# Substitutions in a minibinder against a Bacteroidota sorting domain protein

Target, a secretion system C-terminal sorting domain-containing protein from Bacteroidota: MKQAIILSFLTLLLYVNVQAQDATNAVKVFPNPATNVVNIIGLLNTSTAQITIRDINGNQVLHHQWRIKNNALNIPISNLKKGIYLISIRSDLQTIQRKFYKQ

Starting design, a 73-residue helical minibinder: SEEELRKNAFFLKNIVEQNIDEEGLRQWAQIFKKMPRPREIVELALEKYGPSDPEVREGLERFRRILEEVLAQ

Co-folded model of the target and the binder:
């Protein structure tokens, strides 16, 4: 009895971890390099997400609070200088970080 | 082309569905300013997607006002 309950709980924990990791691995950023827009797909839908872009020095160069719908975001980046950036997307459902190159 | 116009109108509908703030819409307006027929993109999106969804209509109307400000610069 107790052993079967423990194994079932451990199986559920593994399932949850695999699903969370799969969702993270499914998130794609394109195009890369990007010129005017960076698109992010594979996101979990939510009514509010914090979107932050930081340059290589850690300076926040862009911040938005937007809804994620259709599992995607489309972010205008025309005002950014050429370089490498870290985009962070944070919601109550997920936290995603990805790099992209602005051309 | 008319196909590109329709695709851009659909894309704009998706953009306003993200509940984008005014700063974000202004950045998008700078991008749309450089597209062919930017005013027609907005009007087509309003015609096709505005009647069935009041939130989308409001977002497109807000974008139209911002686009006119950007085009006037």
């Amino acid at each position: 009895m107790k052993q079967a309950i423990i194994l079932s709980f451990l199986t559920l924990l593994l399932y949850v971890n695999v699903q969370a990791q799969d969702a993270t691995n499914a998130v794609k950023v394109f195009p890369n390099p990007a010129t005017n827009v960076v698109n992010i797909i594979g996101l979990l839908n939510t009514s509010t997400a914090q979107i932050t872009i930081r340059d290589i020095n850690g300076n926040q160069v862009l911040h938005h609070q937007w809804r994620i719908k259709n599992n995607a975001l489309n972010i205008p980046i025309s005002n950014l200088k050429k370089g490498i950036y870290l985009i962070s997307i944070r919601s109550d459902l997920q936290t995603i970080q990805r790099k992209f190159y602005k051309q | 082309s008319e196909e590109e116009l329709r695709k851009n109108a659909f894309f704009l509908k998706n953009i306003v569905e993200q509940n984008i703030d005014e700063e974000g819409l202004r950045q998008w307006a700078q991008i749309f300013k450089k597209m062919p027929r930017p005013r027609e993109i907005v009007e087509l999106a309003l015609e096709k997607y505005g009647p069935s969804d009041p939130e989308v209509r409001e977002g497109l109307e807000r974008f139209r006002r911002i686009l006119e400000e950007v085009l006037a610069q």

The site lay on the target's strands and adjoining loops. It offered nonpolar surface at Val37, Trp66, Leu73, Ile75 and Pro76, amides at Asn36, Asn70 and Asn74, and positive charge at Arg67 and Lys69. The binder faced it mainly with helix 1, helix 2 and the loop between them.

All structures and outcomes here were computed, not measured, and real binding may differ. Each candidate was made from, and compared with, the best design up to that point, called the parent sequence.

## 1. I15T/E17L/I20K

In the starting binder, Ile15 had no steady target contact, and Ile20 rested on the target's Trp66. Glu17 hydrogen-bonded through its backbone to the target's Arg67 and lay against Lys69, forming a salt bridge.

The candidate scored below the parent sequence and could not be placed reliably on the target. Losing a charge pair and putting lysine near a basic patch could both have cost something, but the three substitutions could not be separated.

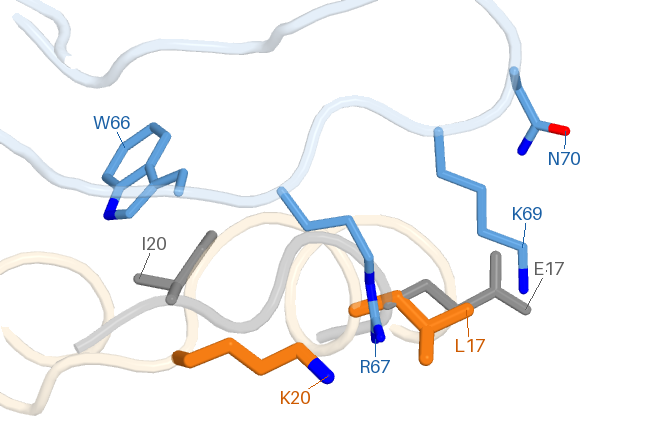
E17L and I20K beside the target's Trp66, Arg67, Lys69 and Asn70, with old side chains gray, new ones orange and target residues blue. These views use one predicted model apiece and draw its polar contacts as dashes; some don't hold up in repeat predictions, and the text doesn't count them.

## 2. E17D

This substitution shortened the binder's Glu17, the salt-bridge partner of the target's Lys69, by one methylene.

It was predicted to be neutral. Aspartate kept the salt bridge, the packing on Lys69 and the backbone bond to Arg67, so in this setting the shorter acid apparently reached far enough.

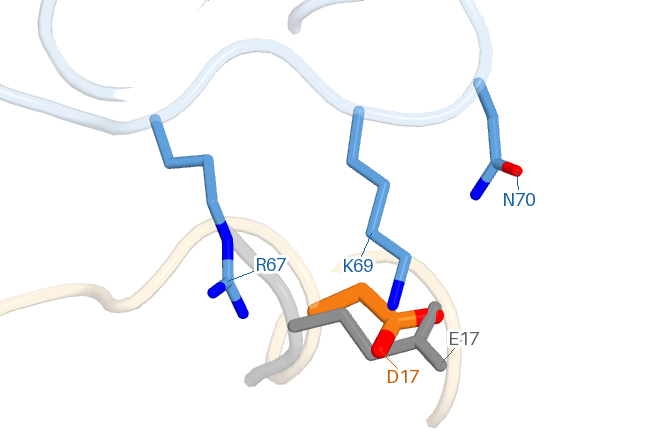
E17D with the target's Arg67, Lys69 and Asn70.

## 3. E55D

From helix 4, the binder's Glu55 formed a salt bridge with the target's Arg67.

Aspartate came out level in the prediction, although it made no steady contact with the target. The bridge probably contributed little, as is common for charge pairs exposed to water.

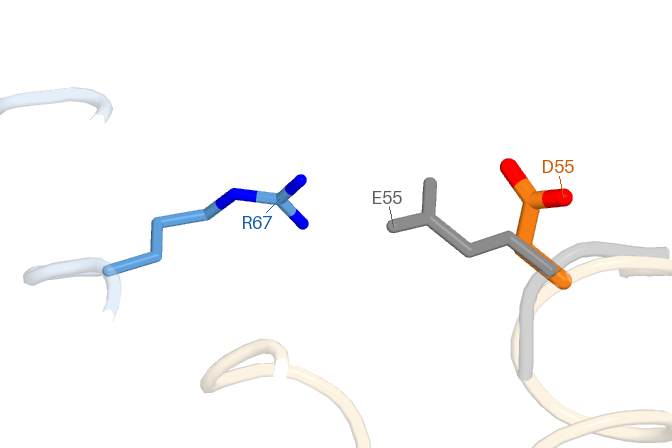
E55D and the target's Arg67.

## 4. I20M

The binder's loop residue Ile20, which lay on the target's Trp66, became the unbranched, more flexible methionine.

The candidate scored about the same as its parent. Its position on the target was uncertain, however, so the tie did not show that methionine preserved the contact.

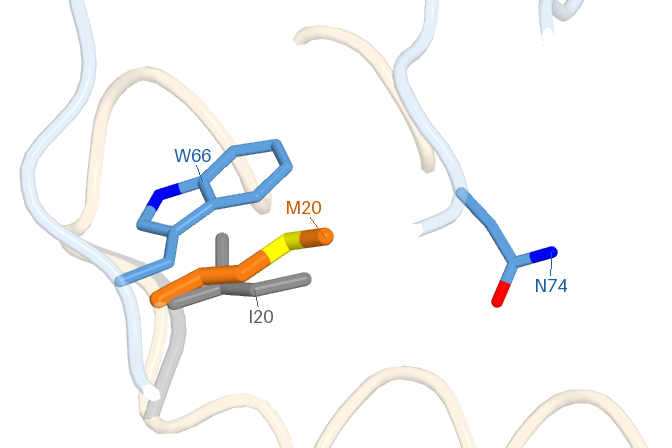
I20M near the target's Trp66 and Asn74.

## 5. Q27I

Gln27, in the binder's helix 2, packed against the target's Pro76.

Isoleucine made no appreciable difference to the prediction. It also touched Pro76, while nearby contacts shifted: the binder's Gln18 and Asn19 engaged the target's Trp66 as Ile20 left it, Asn19 left Arg67, and Gln18 moved its hydrogen bond to the backbone of Asn74. Added hydrophobicity alone seemed to bring no net gain.

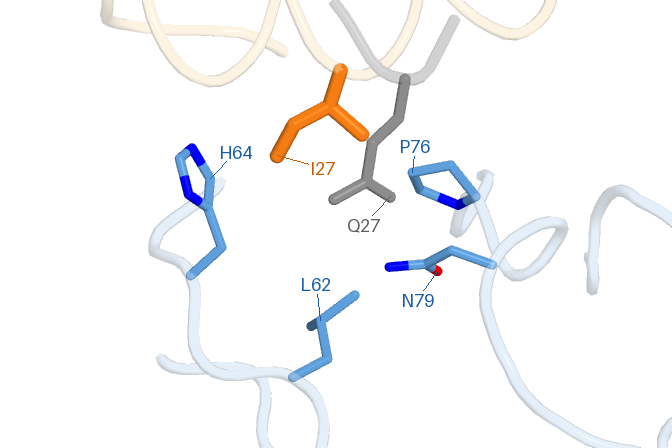
Q27I with the target's Leu62, His64, Pro76 and Asn79.

## 6. W28F

The binder's Trp28, also in helix 2, covered the target's Val37, Asn74 and Pro76.

Phenylalanine was predicted to boost binding greatly, and the candidate became the parent sequence. Phe28 kept all three contacts and added Ile75. The binder's Gln18 now packed on the target's Asn74 and hydrogen-bonded to its backbone. The smaller ring probably fitted the strand surface more closely, letting neighbouring residues settle.

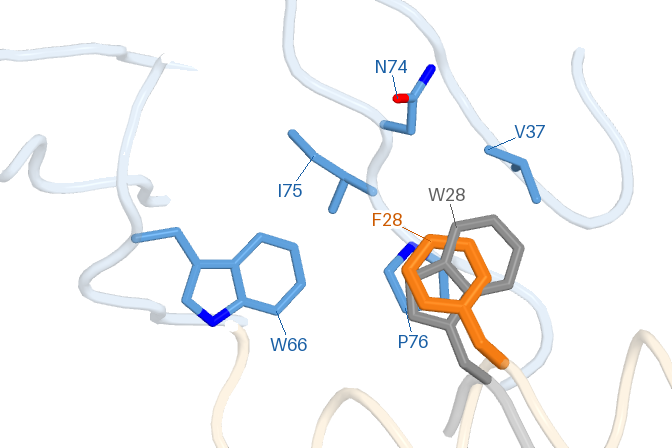
W28F among the target's Val37, Trp66, Asn74, Ile75 and Pro76.

## 7. E17D

In the new parent, the binder's Glu17 retained its backbone bond to the target's Arg67 and its packing on Lys69, and it hydrogen-bonded to Asn70.

This time aspartate came out far behind in the prediction, with no dependable binding pose. The arrangement with Phe28 may have required glutamate's length to reach Asn70, a contact absent from the starting design.

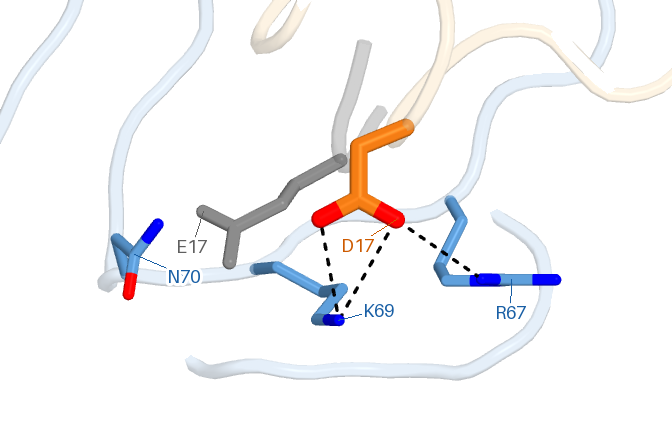
E17D beside the target's Arg67, Lys69 and Asn70.

## 8. N19G

Asn19, in the binder's loop, leaned against the target's Arg67.

Glycine was expected to hurt severely, and the two chains had no well-defined arrangement. Glycine removes the side chain and frees the backbone, so the loop may have become too mobile in this sequence.

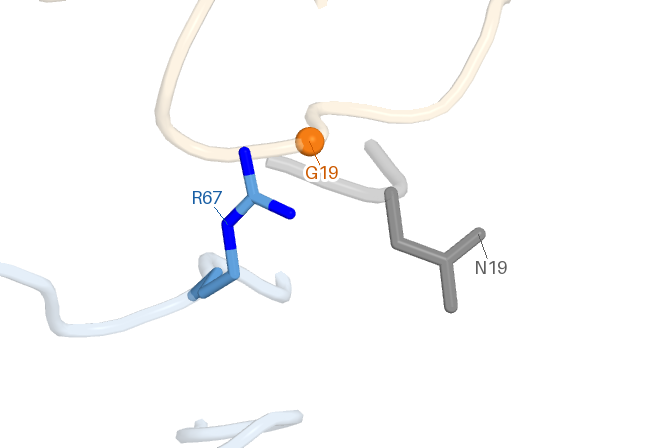
N19G and the target's Arg67.

## 9. I20L/D21N/F28Y

The binder's Ile20 packed on the target's Trp66, and Asp21 hydrogen-bonded to the same residue. Phe28 sat on the target's Val37, Asn74, Ile75 and Pro76.

Together the substitutions were predicted to be strongly deleterious, leaving no credible pose. Burying a tyrosine hydroxyl on a largely nonpolar patch could have been costly, but either loop substitution might equally have been responsible.

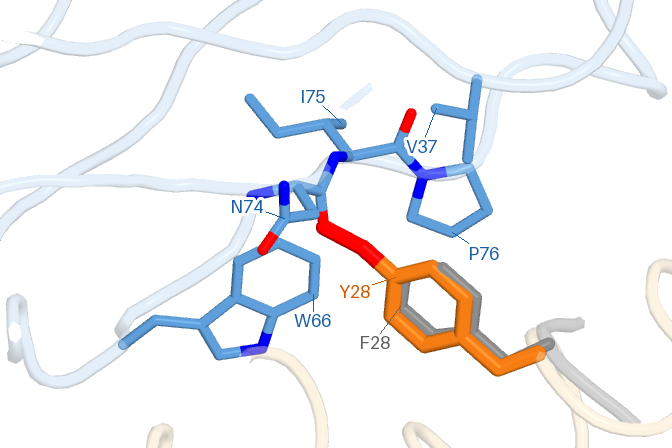
F28Y with the target's Val37, Trp66, Asn74, Ile75 and Pro76.

## 10. I20T

Threonine kept the branched shape of the binder's Ile20 but offered a smaller, more polar side chain to the target's Trp66.

The candidate scored far below the parent sequence, and its placement was unreliable. A hydroxyl was probably a poor replacement for hydrocarbon against the indole ring.

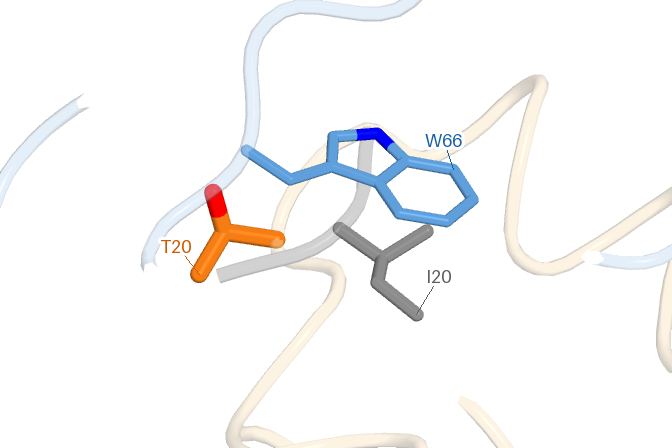
I20T and the target's Trp66.

## 11. E17R

This substitution reversed the charge of the binder's Glu17, which contacted the target's Arg67, Lys69 and Asn70.

Arginine was predicted to diminish binding sharply, and no convincing complex emerged. Repulsion from the two basic target residues was a likely cause, perhaps along with loss of the bond to Asn70.

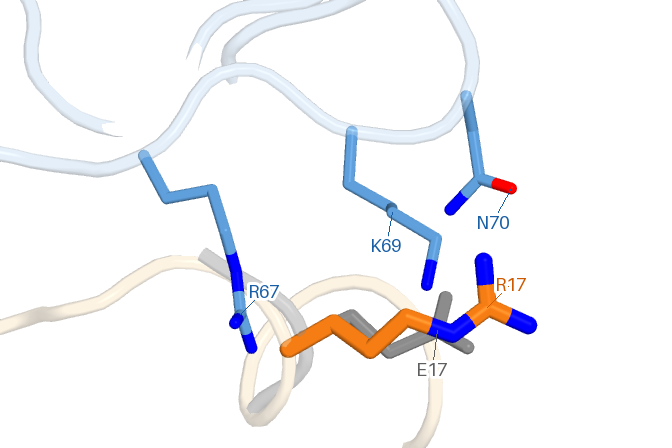
E17R facing the target's Arg67, Lys69 and Asn70.

## 12. N19G/I20P/E47A

The binder's Asn19 and Ile20 touched the target's Arg67 and Trp66, respectively. Glu47, in helix 3, had no steady target contact.

The combination came out ahead in the prediction and became the parent sequence. Pro20 packed on Trp66, Gly19 only grazed Trp66 and Arg67, and Ala47 stayed off the interface. The binder's Gln18 and Phe28 also gained contact with Trp66, although Phe28 left Val37, and its Lys34 hydrogen-bonded to the target's Asn36.

Since N19G alone had fared badly, its effect evidently depended on the accompanying substitutions. Proline may have restrained a loop that glycine loosened, but neither I20P nor E47A was tested alone.

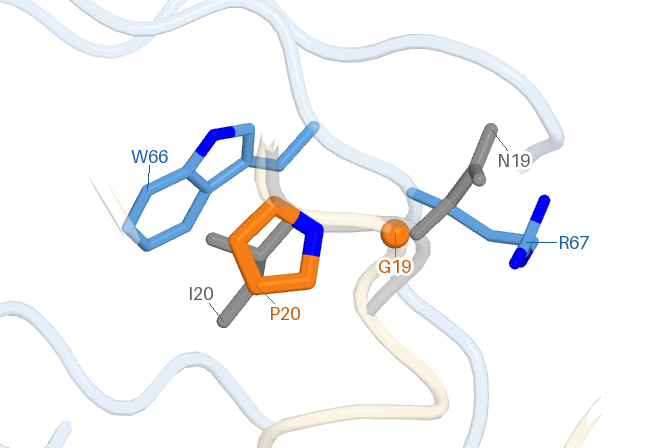
N19G and I20P with the target's Trp66 and Arg67.

## 13. E17D

With the loop altered, the binder's Glu17 still met the target's Arg67, Lys69 and Asn70, and it was again shortened.

The substitution was expected to hurt badly and gave no trustworthy pose. Aspartate had now fallen behind in both parents where Glu17 bonded to Asn70, supporting the inference that reach mattered as well as charge.

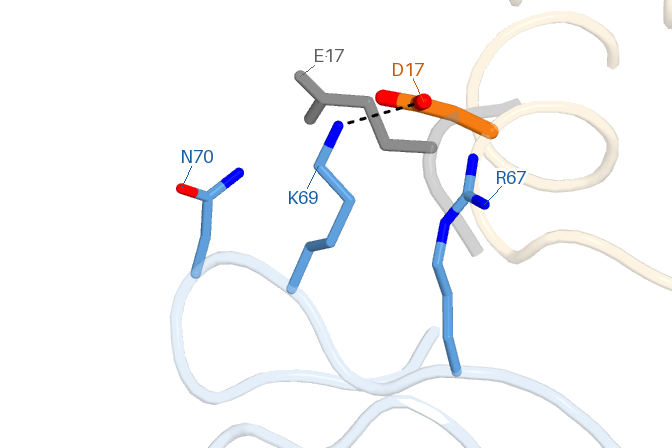
E17D near the target's Arg67, Lys69 and Asn70.

## 14. Q18E

Gln18, at the end of the binder's helix 1, packed on the target's Trp66, Leu73 and Asn74. It also made a backbone-to-backbone hydrogen bond with Arg67 and bonded to the backbone of Asn74.

Glutamate scored far below the parent, with no clear docking position. Though almost identical in shape, it lacks the amide's hydrogen-bond donor and would probably have buried a charge against the target's backbone.

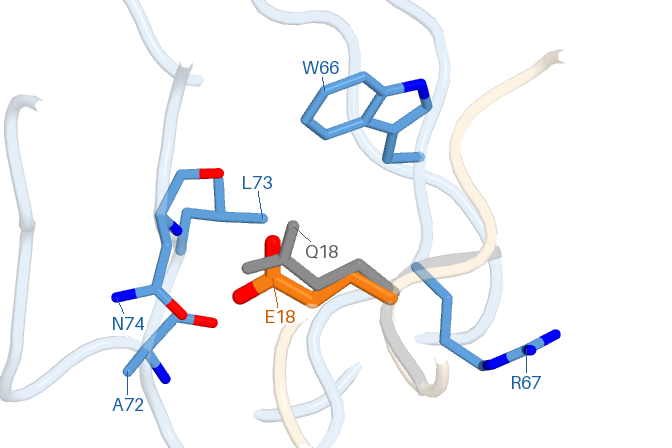
Q18E among the target's Trp66, Arg67, Ala72, Leu73 and Asn74.

## 15. F11V

Phe11, in the binder's helix 1, lay on the target's Val37 and Asn74.

Valine was predicted to be deleterious. It touched the target's Leu13 instead, outside the original site, and the bond from the binder's Lys34 to the target's Asn36 disappeared. Valine was probably too small to cover the patch that the aromatic ring had occupied.

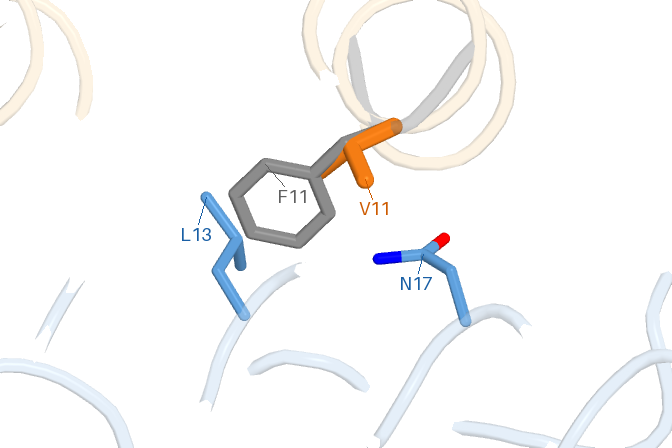
F11V with the target's Leu13 and Asn17.

## 16. I31L

The binder's Ile31, in helix 2, touched the target's Asn36 and Pro76.

Its isomer leucine came out behind in the prediction, retaining only Asn36. The binder's Phe28 also lost the target's Ile75, and Lys34 lost its bond to Asn36. Moving the side-chain branch may have disturbed how the helix sat on the target.

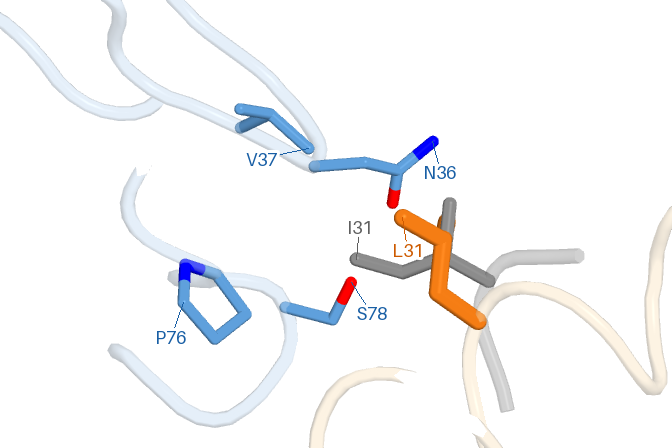
I31L beside the target's Asn36, Val37, Pro76 and Ser78.

## 17. Q27P

The binder's Gln27, still resting on the target's Pro76, was replaced by proline.

The substitution was predicted to be beneficial and was carried forward. Pro27 packed on Pro76, but three binder contacts with the target were lost: Phe28 with Asn74, Ile31 with Pro76 and Lys34 with Asn36. The contacts did not explain the gain. Because isoleucine had been neutral here in an earlier parent, proline's backbone constraint may have mattered more than its hydrophobicity.

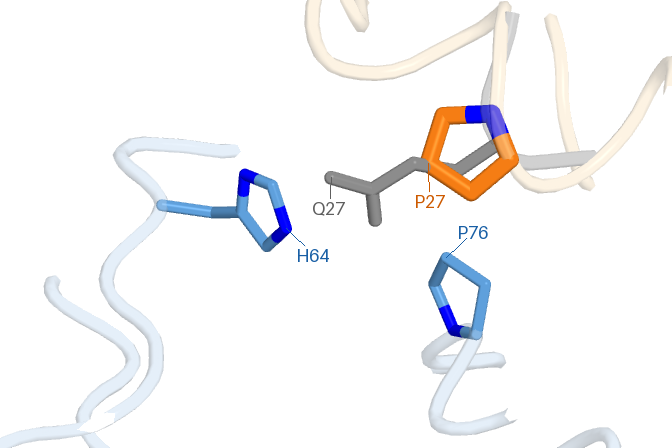
Q27P with the target's His64 and Pro76.

## 18. Q18F

An aromatic ring replaced the amide of the binder's Gln18, which packed on the target's Trp66, Leu73 and Asn74 and bonded to the backbones of Arg67 and Asn74.

The candidate was predicted to diminish binding drastically and found no dependable pose. Phenylalanine was bulkier and, like glutamate, could not donate a side-chain hydrogen bond, which suggested that the position needed the amide.

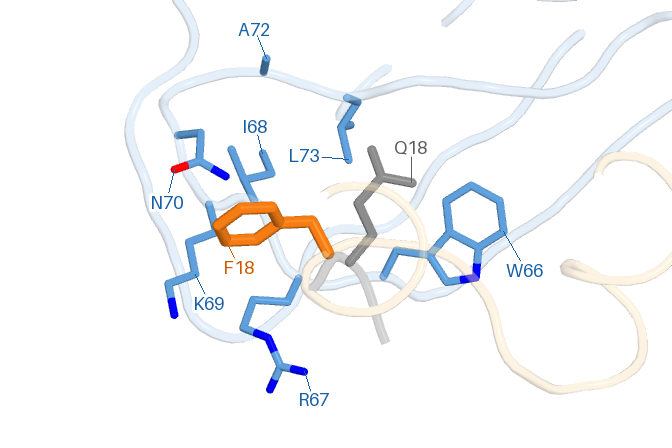
Q18F among the target's Trp66, Arg67, Ile68, Lys69, Asn70, Ala72 and Leu73.

## The resulting design and the target's preferences

The best design was candidate 17, carrying N19G/I20P/Q27P/W28F/E47A. It scored far above the start, and its interface was predicted with confidence.

Final sequence: SEEELRKNAFFLKNIVEQGPDEEGLRPFAQIFKKMPRPREIVELALAKYGPSDPEVREGLERFRRILEEVLAQ

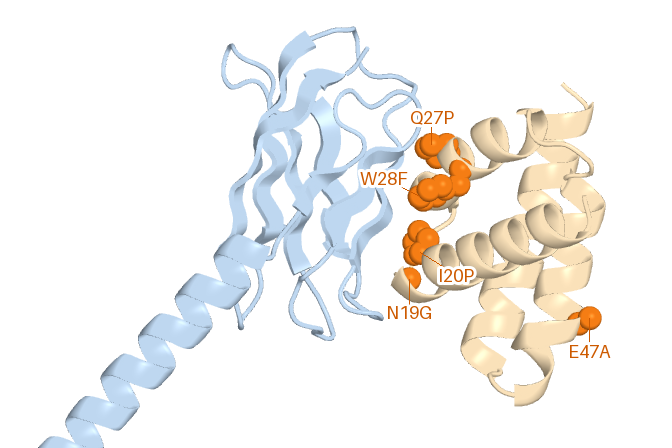
The final complex, with the target pale blue, the binder pale orange and side chains that differ from the start as orange spheres.

The predictions favored a polar anchor in helix 1. The binder's Gln18 supplied a neutral amide for the target's backbone at Asn74, while the main chain at positions 17 and 18 bonded to Arg67. Glu17 supplied a long acid for the target's Lys69 and Asn70, with the binder's Asn14 also bonding to Asn70. The salt bridge from the binder's Glu55 appeared dispensable in the starting design.

Around that anchor, the predictions favored closely fitting nonpolar side chains: the binder's Phe28 on the target's Trp66, Ile75 and Pro76, Phe11 on Val37 and Asn74, and Ile31 beside Asn36. Proline suited binder position 27, against the target's Pro76, and position 20, against Trp66, the latter tested only together with Gly19 and Ala47.

They disfavored valine at binder position 11, arginine at 17, glutamate or phenylalanine at 18, glycine at 19 on its own, threonine at 20, tryptophan at 28 and leucine at 31. Aspartate at 17 was tolerated only before Phe28 arrived, so even a conservative substitution had to be judged in its current parent sequence.